# Mutating a nanobody against a muconolactone isomerase domain

A tryptophan sits on a helix of the target, a muconolactone isomerase domain-containing protein from a Chloroflexota bacterium, in a largely helical site that also takes in an acidic loop. The binder is a nanobody. None of these designs has been made or assayed, so structures and outcomes alike are predictions.

Target sequence: MMLFLVIATPQPARPSDVVVQRRKMWPWAQNILDLGHARSFYGRPGRGMAAVWDVEDNQMLHSYLNQQSEIMPANFQIFPMIDMDVDFVN

Starting binder: QVQLQESGGGLVQAGGSLRLSCAASGNISSDDNFGWYRQAPGKEREFVAGIAEGYGKAADSVKGRFTISRDNAKNTVYLQMNSLKPEDTAVYYCAAFIFRELKEYWGQGTQVTVSS

Folding the sequences together gives this model.
């Protein structure tokens, strides 16, 4: 299990030129949530997405981000994360 | 145009193993995603395991006991279930997300019963 926060910033485009692509994003994201390969997806004000991914390795994340770019080309900022729900030891 | 058929369910004693199969027919590609879900009587359907492009992930409740895999040549997805417990008793469903269609398909389900 590896956690990543990924911030997607799509290429500039007129909103009317990407309506179909925007509509395709949510069924795609919902499938990934259902599969348990992500914990959350959120839309960003303006355009874009933020997601917490829960994947086995870097290659799995790479494959999913390629899928996302096929729907709507984007730049990604990728932040590896750890789960902070365990007790700390002094 | 995609159809999913589960098989391999049945009655097994606690601690035993089963291997479920999900045969997919129709236009399936390697970038389509598959998952296993289960539903016990009186409970909501829950995620069990998912696989995308050969990478599988099992839900925390079955992690270490269940493994998902895919044979692309046969368009078949497997769920290997080890160390089965009575609480694993449920109808197990296969689901596929067909990326080209952005559409989800479901199988009819196969019963798994784990006796104590």
């Amino acid at each position: 299990m590896m956690l990543f926060l990924v911030i997607a910033t799509p290429q500039p485009a007129r909103p009317s030129d990407v309506v179909v692509q925007r509509r395709k994003m949510w069924p795609w994201a919902q499938n990934i949530l259902d599969l348990g390969h992500a914990r959350s997806f959120y839309g960003r004000p303006g355009r874009g997405m933020a997601a917490v991914w829960d994947v086995e390795d870097n290659q799995m994340l790479h494959s999913y981000l390629n899928q996302q770019s096929e729907i709507m080309p984007a730049n990604f900022q990728i932040f590896p994360m750890i789960d902070m729900d365990v007790d700390f030891v002094n | 145009q995609v159809q999913l058929q589960e098989s391999g369910g049945g009655l097994v004693q606690a601690g035993g193993s089963l291997r479920l199969s999900c045969a997919a027919s129709g236009n399936i590609s390697s970038d389509d995603n598959f998952g296993w879900y289960r539903q016990a009587p009186g409970k909501e359907r829950e995620f069990v395991a998912g696989i995308a492009e050969g990478y599988g992930k099992a839900a925390d409740s079955v992690k270490g006991r269940f493994t998902i895999s895919r044979d692309n040549a046969k368009n078949t997805v497997y769920l290997q279930m080890n160390s089965l417990k009575p609480e694993d008793t449920a109808v197990y469903y296969c689901a596929a997300f067909i990326f080209r269609e952005l559409k989800e398909y479901w199988g009819q389900g196969t019963q798994v019963t784990v006796s104590s």

Numbering runs sequentially along each chain, without an antibody scheme. The tryptophan, target W28, meets the binder's CDR3 loop, while CDR1 lies by target N31 and L35, and CDR2 reaches target D54, M60 and S63. Each design is built on the best one so far, called the reference.

## Design 1: G35->S and E53->R

In the starting binder, G35 in CDR1 grazes target L35, and E53 in CDR2 rests on target S63. Per the model, G35->S with E53->R probably enhances recognition, and the pair becomes the reference.

Both new residues keep the old contacts. Elsewhere, binder Y55 gains contact with target E56 and a hydrogen bond to D57, while framework Y37 and F47 lose target D34 and G36, respectively. Removing negative charge near an acidic patch may help, but neither mutation can be credited alone.

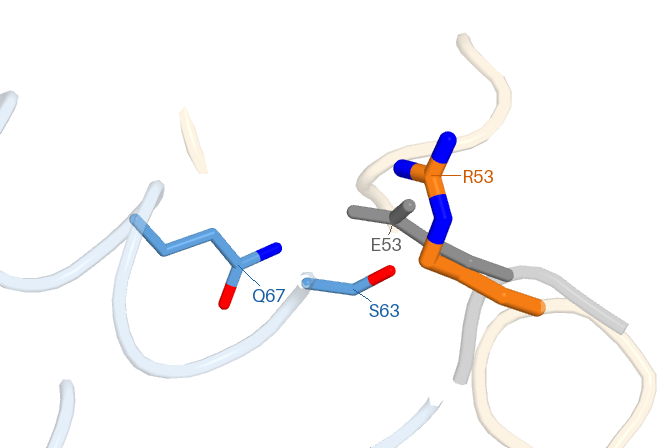
E53->R beside target S63 and Q67, with the old side chain gray, the new one orange and target residues blue. The close-ups each come from a single predicted structure, whose polar contacts are dashed; the text goes by what most predictions agree on, which may be fewer bonds.

## Design 2: F99->V

Binder F99, in CDR3, lies against target W28, Q67, E70 and I71. F99->V renders the binder far less potent in predicted binding, and the reference stays.

The model finds no reliable placement for this variant. Valine is still hydrophobic, but probably too short to span the surface the ring covers.

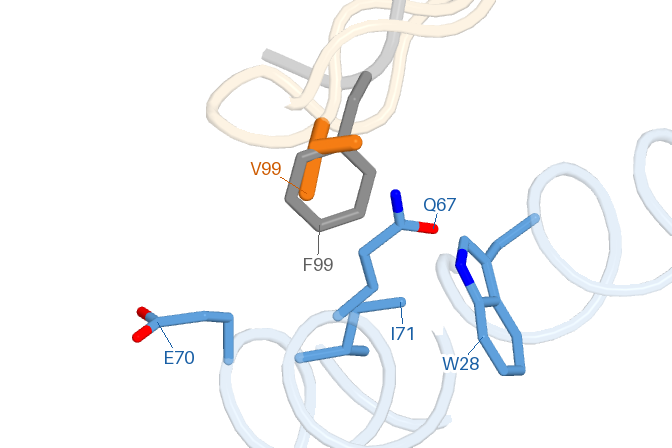
F99->V among target W28, Q67, E70 and I71.

## Design 3: R53->P and L102->W

Binder R53 touches target S63, and L102 in CDR3 touches target K24 and W28. The combined R53->P and L102->W change is predicted to hurt binding badly and is dropped.

The bound arrangement is too uncertain to read. Proline may distort CDR2, or tryptophan may crowd the target helix; their effects cannot be separated.

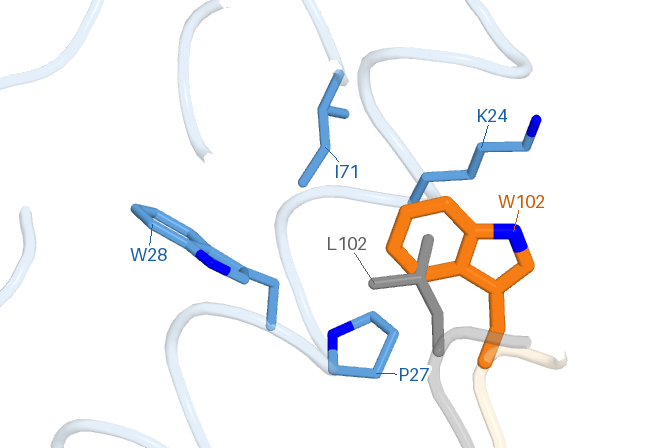
L102->W laid onto the reference pose, with target K24, P27, W28 and I71.

## Design 4: S35->A and F99->Y

Binder S35 brushes target L35, while F99 covers the patch around target W28 and I71. With S35->A and F99->Y in place, the modelled target is engaged far worse than by the reference.

No dependable pose emerges, and neither mutation is kept. Burying tyrosine's hydroxyl without a partner could be costly, though losing the serine may contribute.

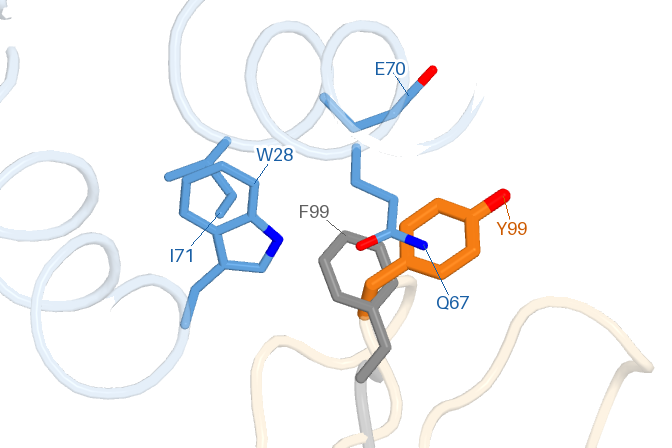
F99->Y with target W28, Q67, E70 and I71.

## Design 5: R53->N and L102->Y

The binder receives R53->N, at its contact with target S63, and L102->Y, at its contact with target K24 and W28. The predicted outcome for binding is a decline, so both are set aside.

Asparagine only skims target S63 and Y64. Tyrosine meets target K24 and I71 but not W28, and binder D31 loses a backbone hydrogen bond with target Q67. Poorer packing at either position could be responsible.

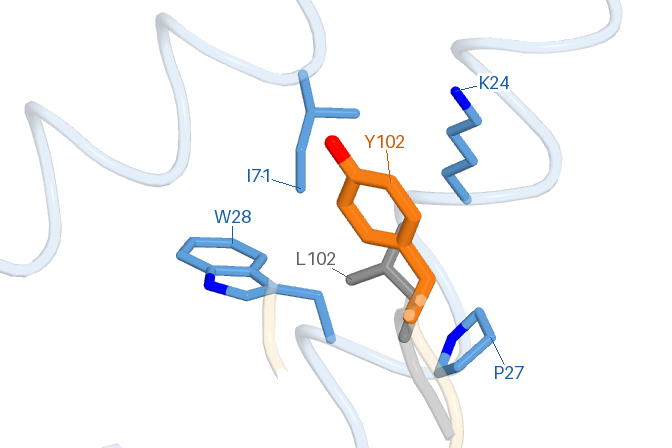
L102->Y near target K24, P27, W28 and I71.

## Design 6: F34->V and Y55->I

Binder F34 in CDR1 scarcely reaches target L35. Binder Y55 in CDR2 lies across target E56, D57 and M60, hydrogen bonding to D57. Per the model, F34->V with Y55->I probably impairs recognition severely, and the reference holds.

Valine makes no lasting target contact, and isoleucine keeps only target E56 and M60. Binder N33 gains packing against target N31, but binder K57 loses its hydrogen bond to the target G36 backbone. The lost polar bonds may matter, as may weaker internal support for CDR1.

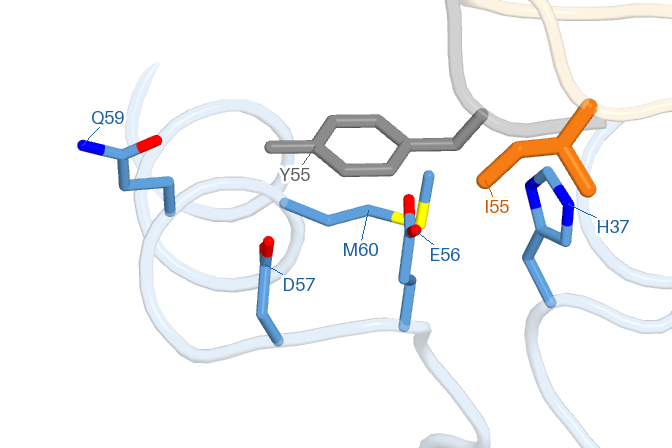
Y55->I with target H37, E56, D57, Q59 and M60.

## Design 7: S35->N

Binder S35 makes only glancing contact with target L35. S35->N is expected to render the binder less potent, so serine stays.

Asparagine brushes target N31, D34 and L35 without gaining a hydrogen bond. Its amide may give up water for little in return.

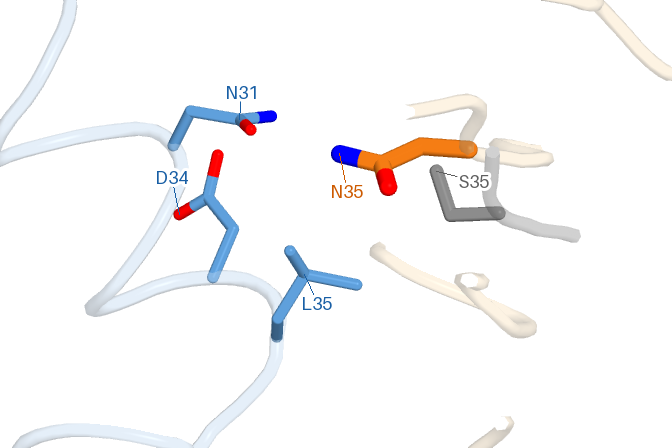
S35->N beside target N31, D34 and L35.

## Design 8: Y55->F

Binder Y55 contacts target E56, D57 and M60, with a hydrogen bond to D57. The Y55->F change hurts predicted binding and is not kept.

Phenylalanine retains the same neighbours but loses the bond. Since only the hydroxyl is removed, that bond probably contributes beyond what the ring provides.

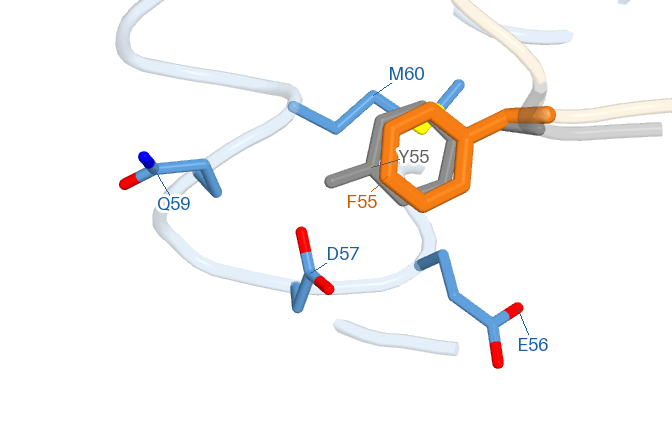
Y55->F against target E56, D57, Q59 and M60.

## Design 9: F99->K

The ring of binder F99 touches target W28, Q67, I71 and the acidic E70. With F99->K in place, predicted engagement is far worse than for the reference, which stands.

The variant cannot be placed with confidence. Lysine could in principle pair with target E70, but a flexible, charged chain seems a poor substitute for a flat, nonpolar ring.

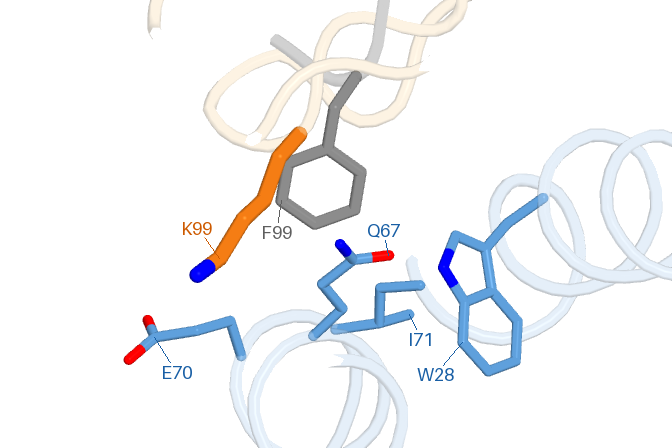
F99->K among target W28, Q67, E70 and I71.

## Design 10: G50->W and K57->H

CDR2 receives G50->W and K57->H. Binder G50 grazes target L35, while K57 contacts target G36 and H37, bonds to the G36 backbone and forms a salt bridge with D54. The computed outcome for binding is a steep decline, and both are discarded.

There is no trustworthy pose to inspect. Tryptophan may not fit where glycine sits, and the shorter, mostly neutral histidine is unlikely to sustain the salt bridge.

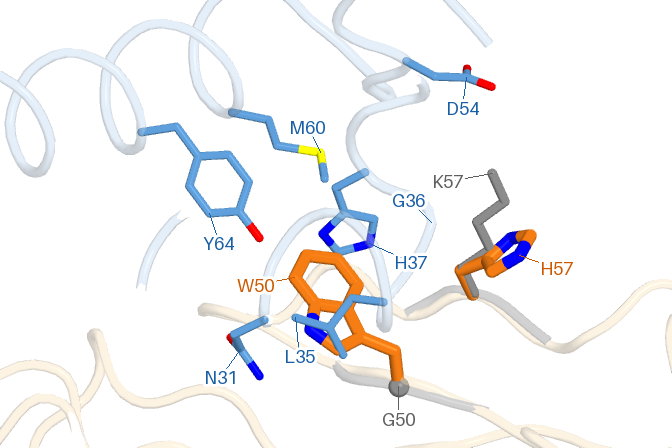
G50->W and K57->H laid onto the reference pose, with target residues including L35, G36, H37 and D54.

## Design 11: G50->Y

Binder G50, just within reach of target L35, now changes alone. Per the model, G50->Y probably impairs recognition greatly, so glycine remains.

Again no convincing complex forms, this time with binder K57 intact. Position 50 appears to lack room for a large ring.

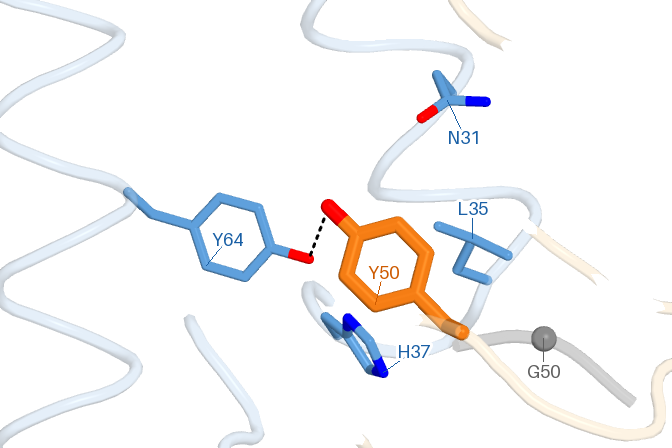
G50->Y near target N31, L35, H37 and Y64.

## Design 12: K57->R

Binder K57 lies against target G36 and H37, linking to the G36 backbone and the D54 carboxylate. K57->R renders the binder far more potent in the prediction and becomes the reference.

Arginine keeps the hydrogen bond and salt bridge, trades target H37 for M1, and adds a bond to the D54 backbone. Its longer reach and broad guanidinium group probably let it satisfy backbone and side-chain oxygens together.

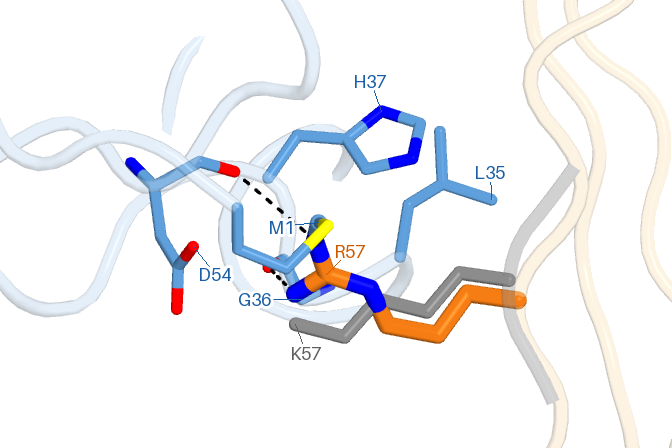
K57->R with target M1, L35, G36, H37 and D54.

## Design 13: Y55->H

Binder Y55 still spans target E56, D57 and M60 and bonds to D57. The Y55->H change sharply hurts modelled binding and is dropped.

Histidine keeps target E56 and M60 but loses D57. Binder R57 loses target M1 and the D54 backbone bond, and binder D31 loses its bond to target Q67, although framework Y37 gains one to target D34. The smaller ring seems to fall short and unsettle its neighbours.

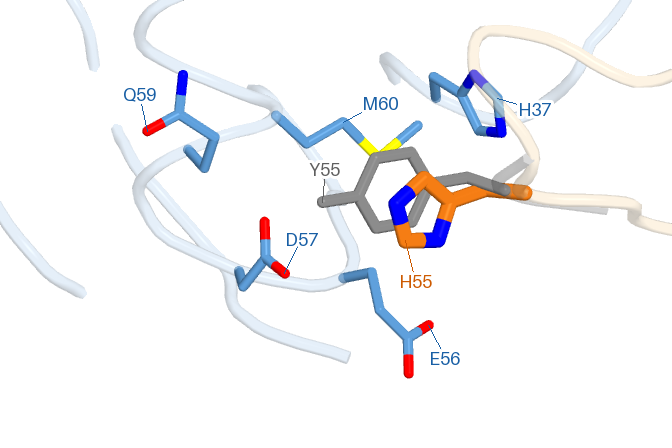
Y55->H beside target H37, E56, D57, Q59 and M60.

## Design 14: R53->W

Binder R53 rests only on target S63. With R53->W in place, the target is predicted to be engaged better than by the reference, and this design takes over that role.

Tryptophan spreads across target S63, Y64 and Q67. Binder R57 gains a salt bridge to target E56, while binder D31 loses its hydrogen bond to target Q67. Broad coverage of this uncharged stretch of helix seems worth more than a positive charge.

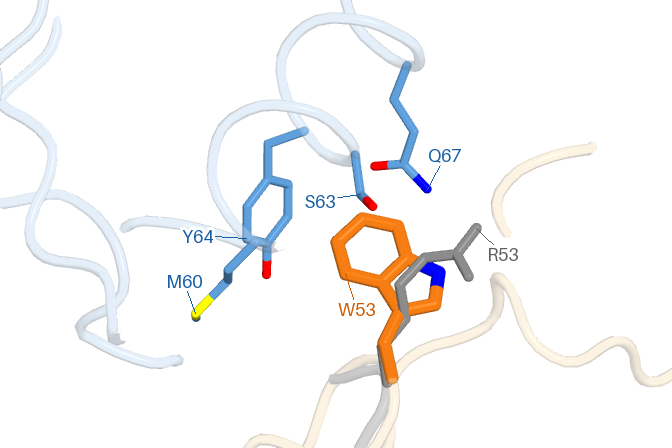
R53->W against target M60, S63, Y64 and Q67.

## Design 15: Y55->M and R57->Q

The binder receives Y55->M and R57->Q, replacing the tyrosine bonded to target D57 and the arginine paired with target D54 and E56. The expected outcome for binding is a large decline, leaving the reference unchanged.

Methionine retains target E56 and M60 but not D57, and glutamine merely grazes target L35. Binder W53 picks up target M60, apparently too little to offset the lost polar network.

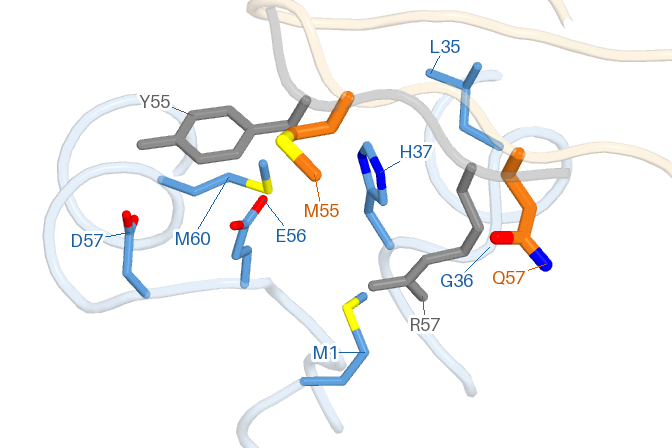
Y55->M and R57->Q with target residues including L35, G36, E56, D57 and M60.

## Design 16: S35->I

Binder S35 lightly touches target L35. Per the model, S35->I probably leaves recognition about the same, and the reference keeps serine.

Isoleucine settles against target D34 and L35, while binder R57 loses its salt bridge to target E56. Gain and loss may cancel, and size alone seems not to explain the earlier asparagine result.

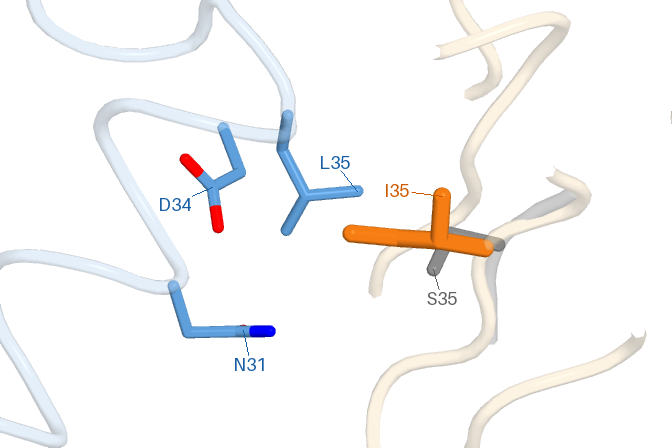
S35->I near target N31, D34 and L35.

## Design 17: F97->S

Binder F97, in CDR3, covers target P27, W28 and N31. F97->S renders the binder less potent in the model and is not carried forward.

Serine keeps only a faint contact with target N31. The lost nonpolar packing against target P27 and W28 is the likely cost.

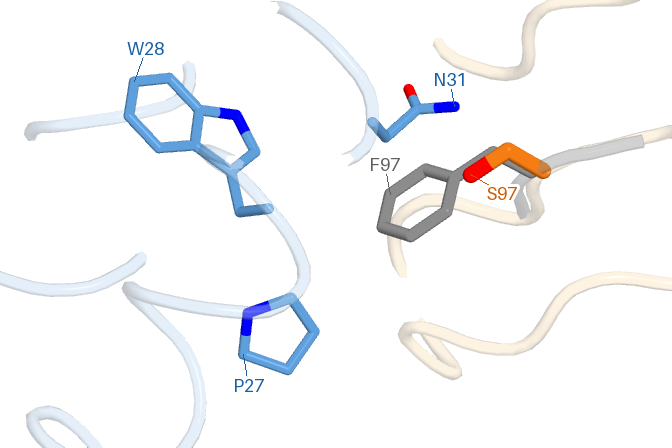
F97->S beside target P27, W28 and N31.

## Design 18: L102->P

In the reference, binder L102 nestles against target K24, W28 and I71. The L102->P change is predicted to hurt binding heavily, so leucine stays.

Proline reaches only target K24. It gives up hydrophobic contact, and its constrained backbone may also bend CDR3.

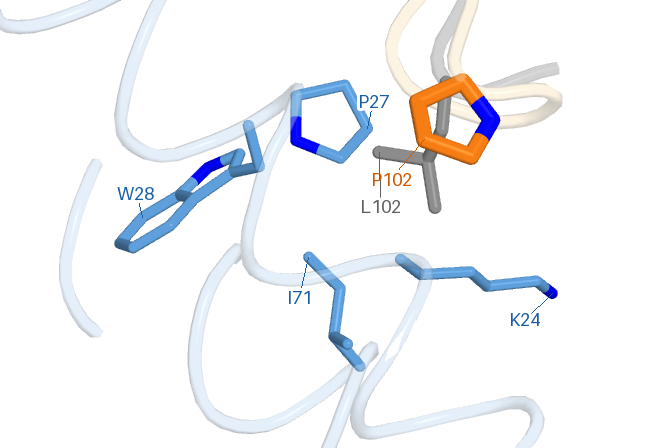
L102->P with target K24, P27, W28 and I71.

## The resulting binder

The best overall is design 14, which carries G35->S, E53->W and K57->R relative to the start. It is predicted to bind far better than the starting binder, with a confidently modelled interface.

Final binder: QVQLQESGGGLVQAGGSLRLSCAASGNISSDDNFSWYRQAPGKEREFVAGIAWGYGRAADSVKGRFTISRDNAKNTVYLQMNSLKPEDTAVYYCAAFIFRELKEYWGQGTQVTVSS

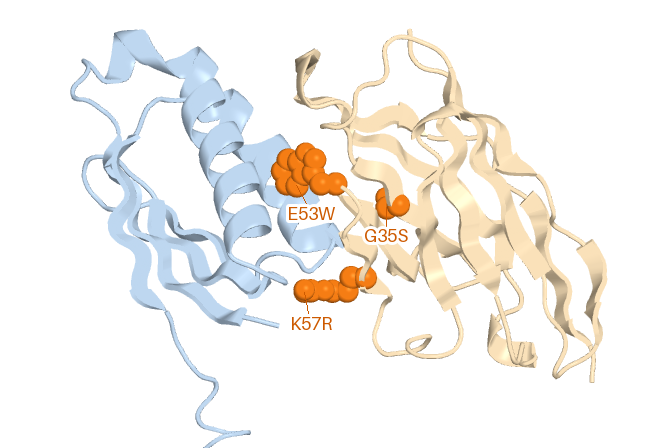
The whole final complex, target pale blue and binder pale orange, with side chains that differ from the start as orange spheres.

## What this target wants

Around target W28 and I71, the predictions favor a hydrophobic CDR3, with phenylalanine at binder positions 97 and 99 and leucine at 102. In CDR2 they favor tryptophan at 53 to cover the target helix, tyrosine at 55 to bond with target D57, and arginine at 57 to engage target D54, E56 and nearby backbone. Binder N33 and F47 add contacts around target L35, though neither is varied here.

The predictions also favor keeping glycine at binder position 50, and accept serine or isoleucine at 35. They argue against a bulky ring at 50, asparagine at 35, losing the tyrosine hydroxyl at 55, shrinking either CDR3 phenylalanine, a charge at 99 and proline at 102.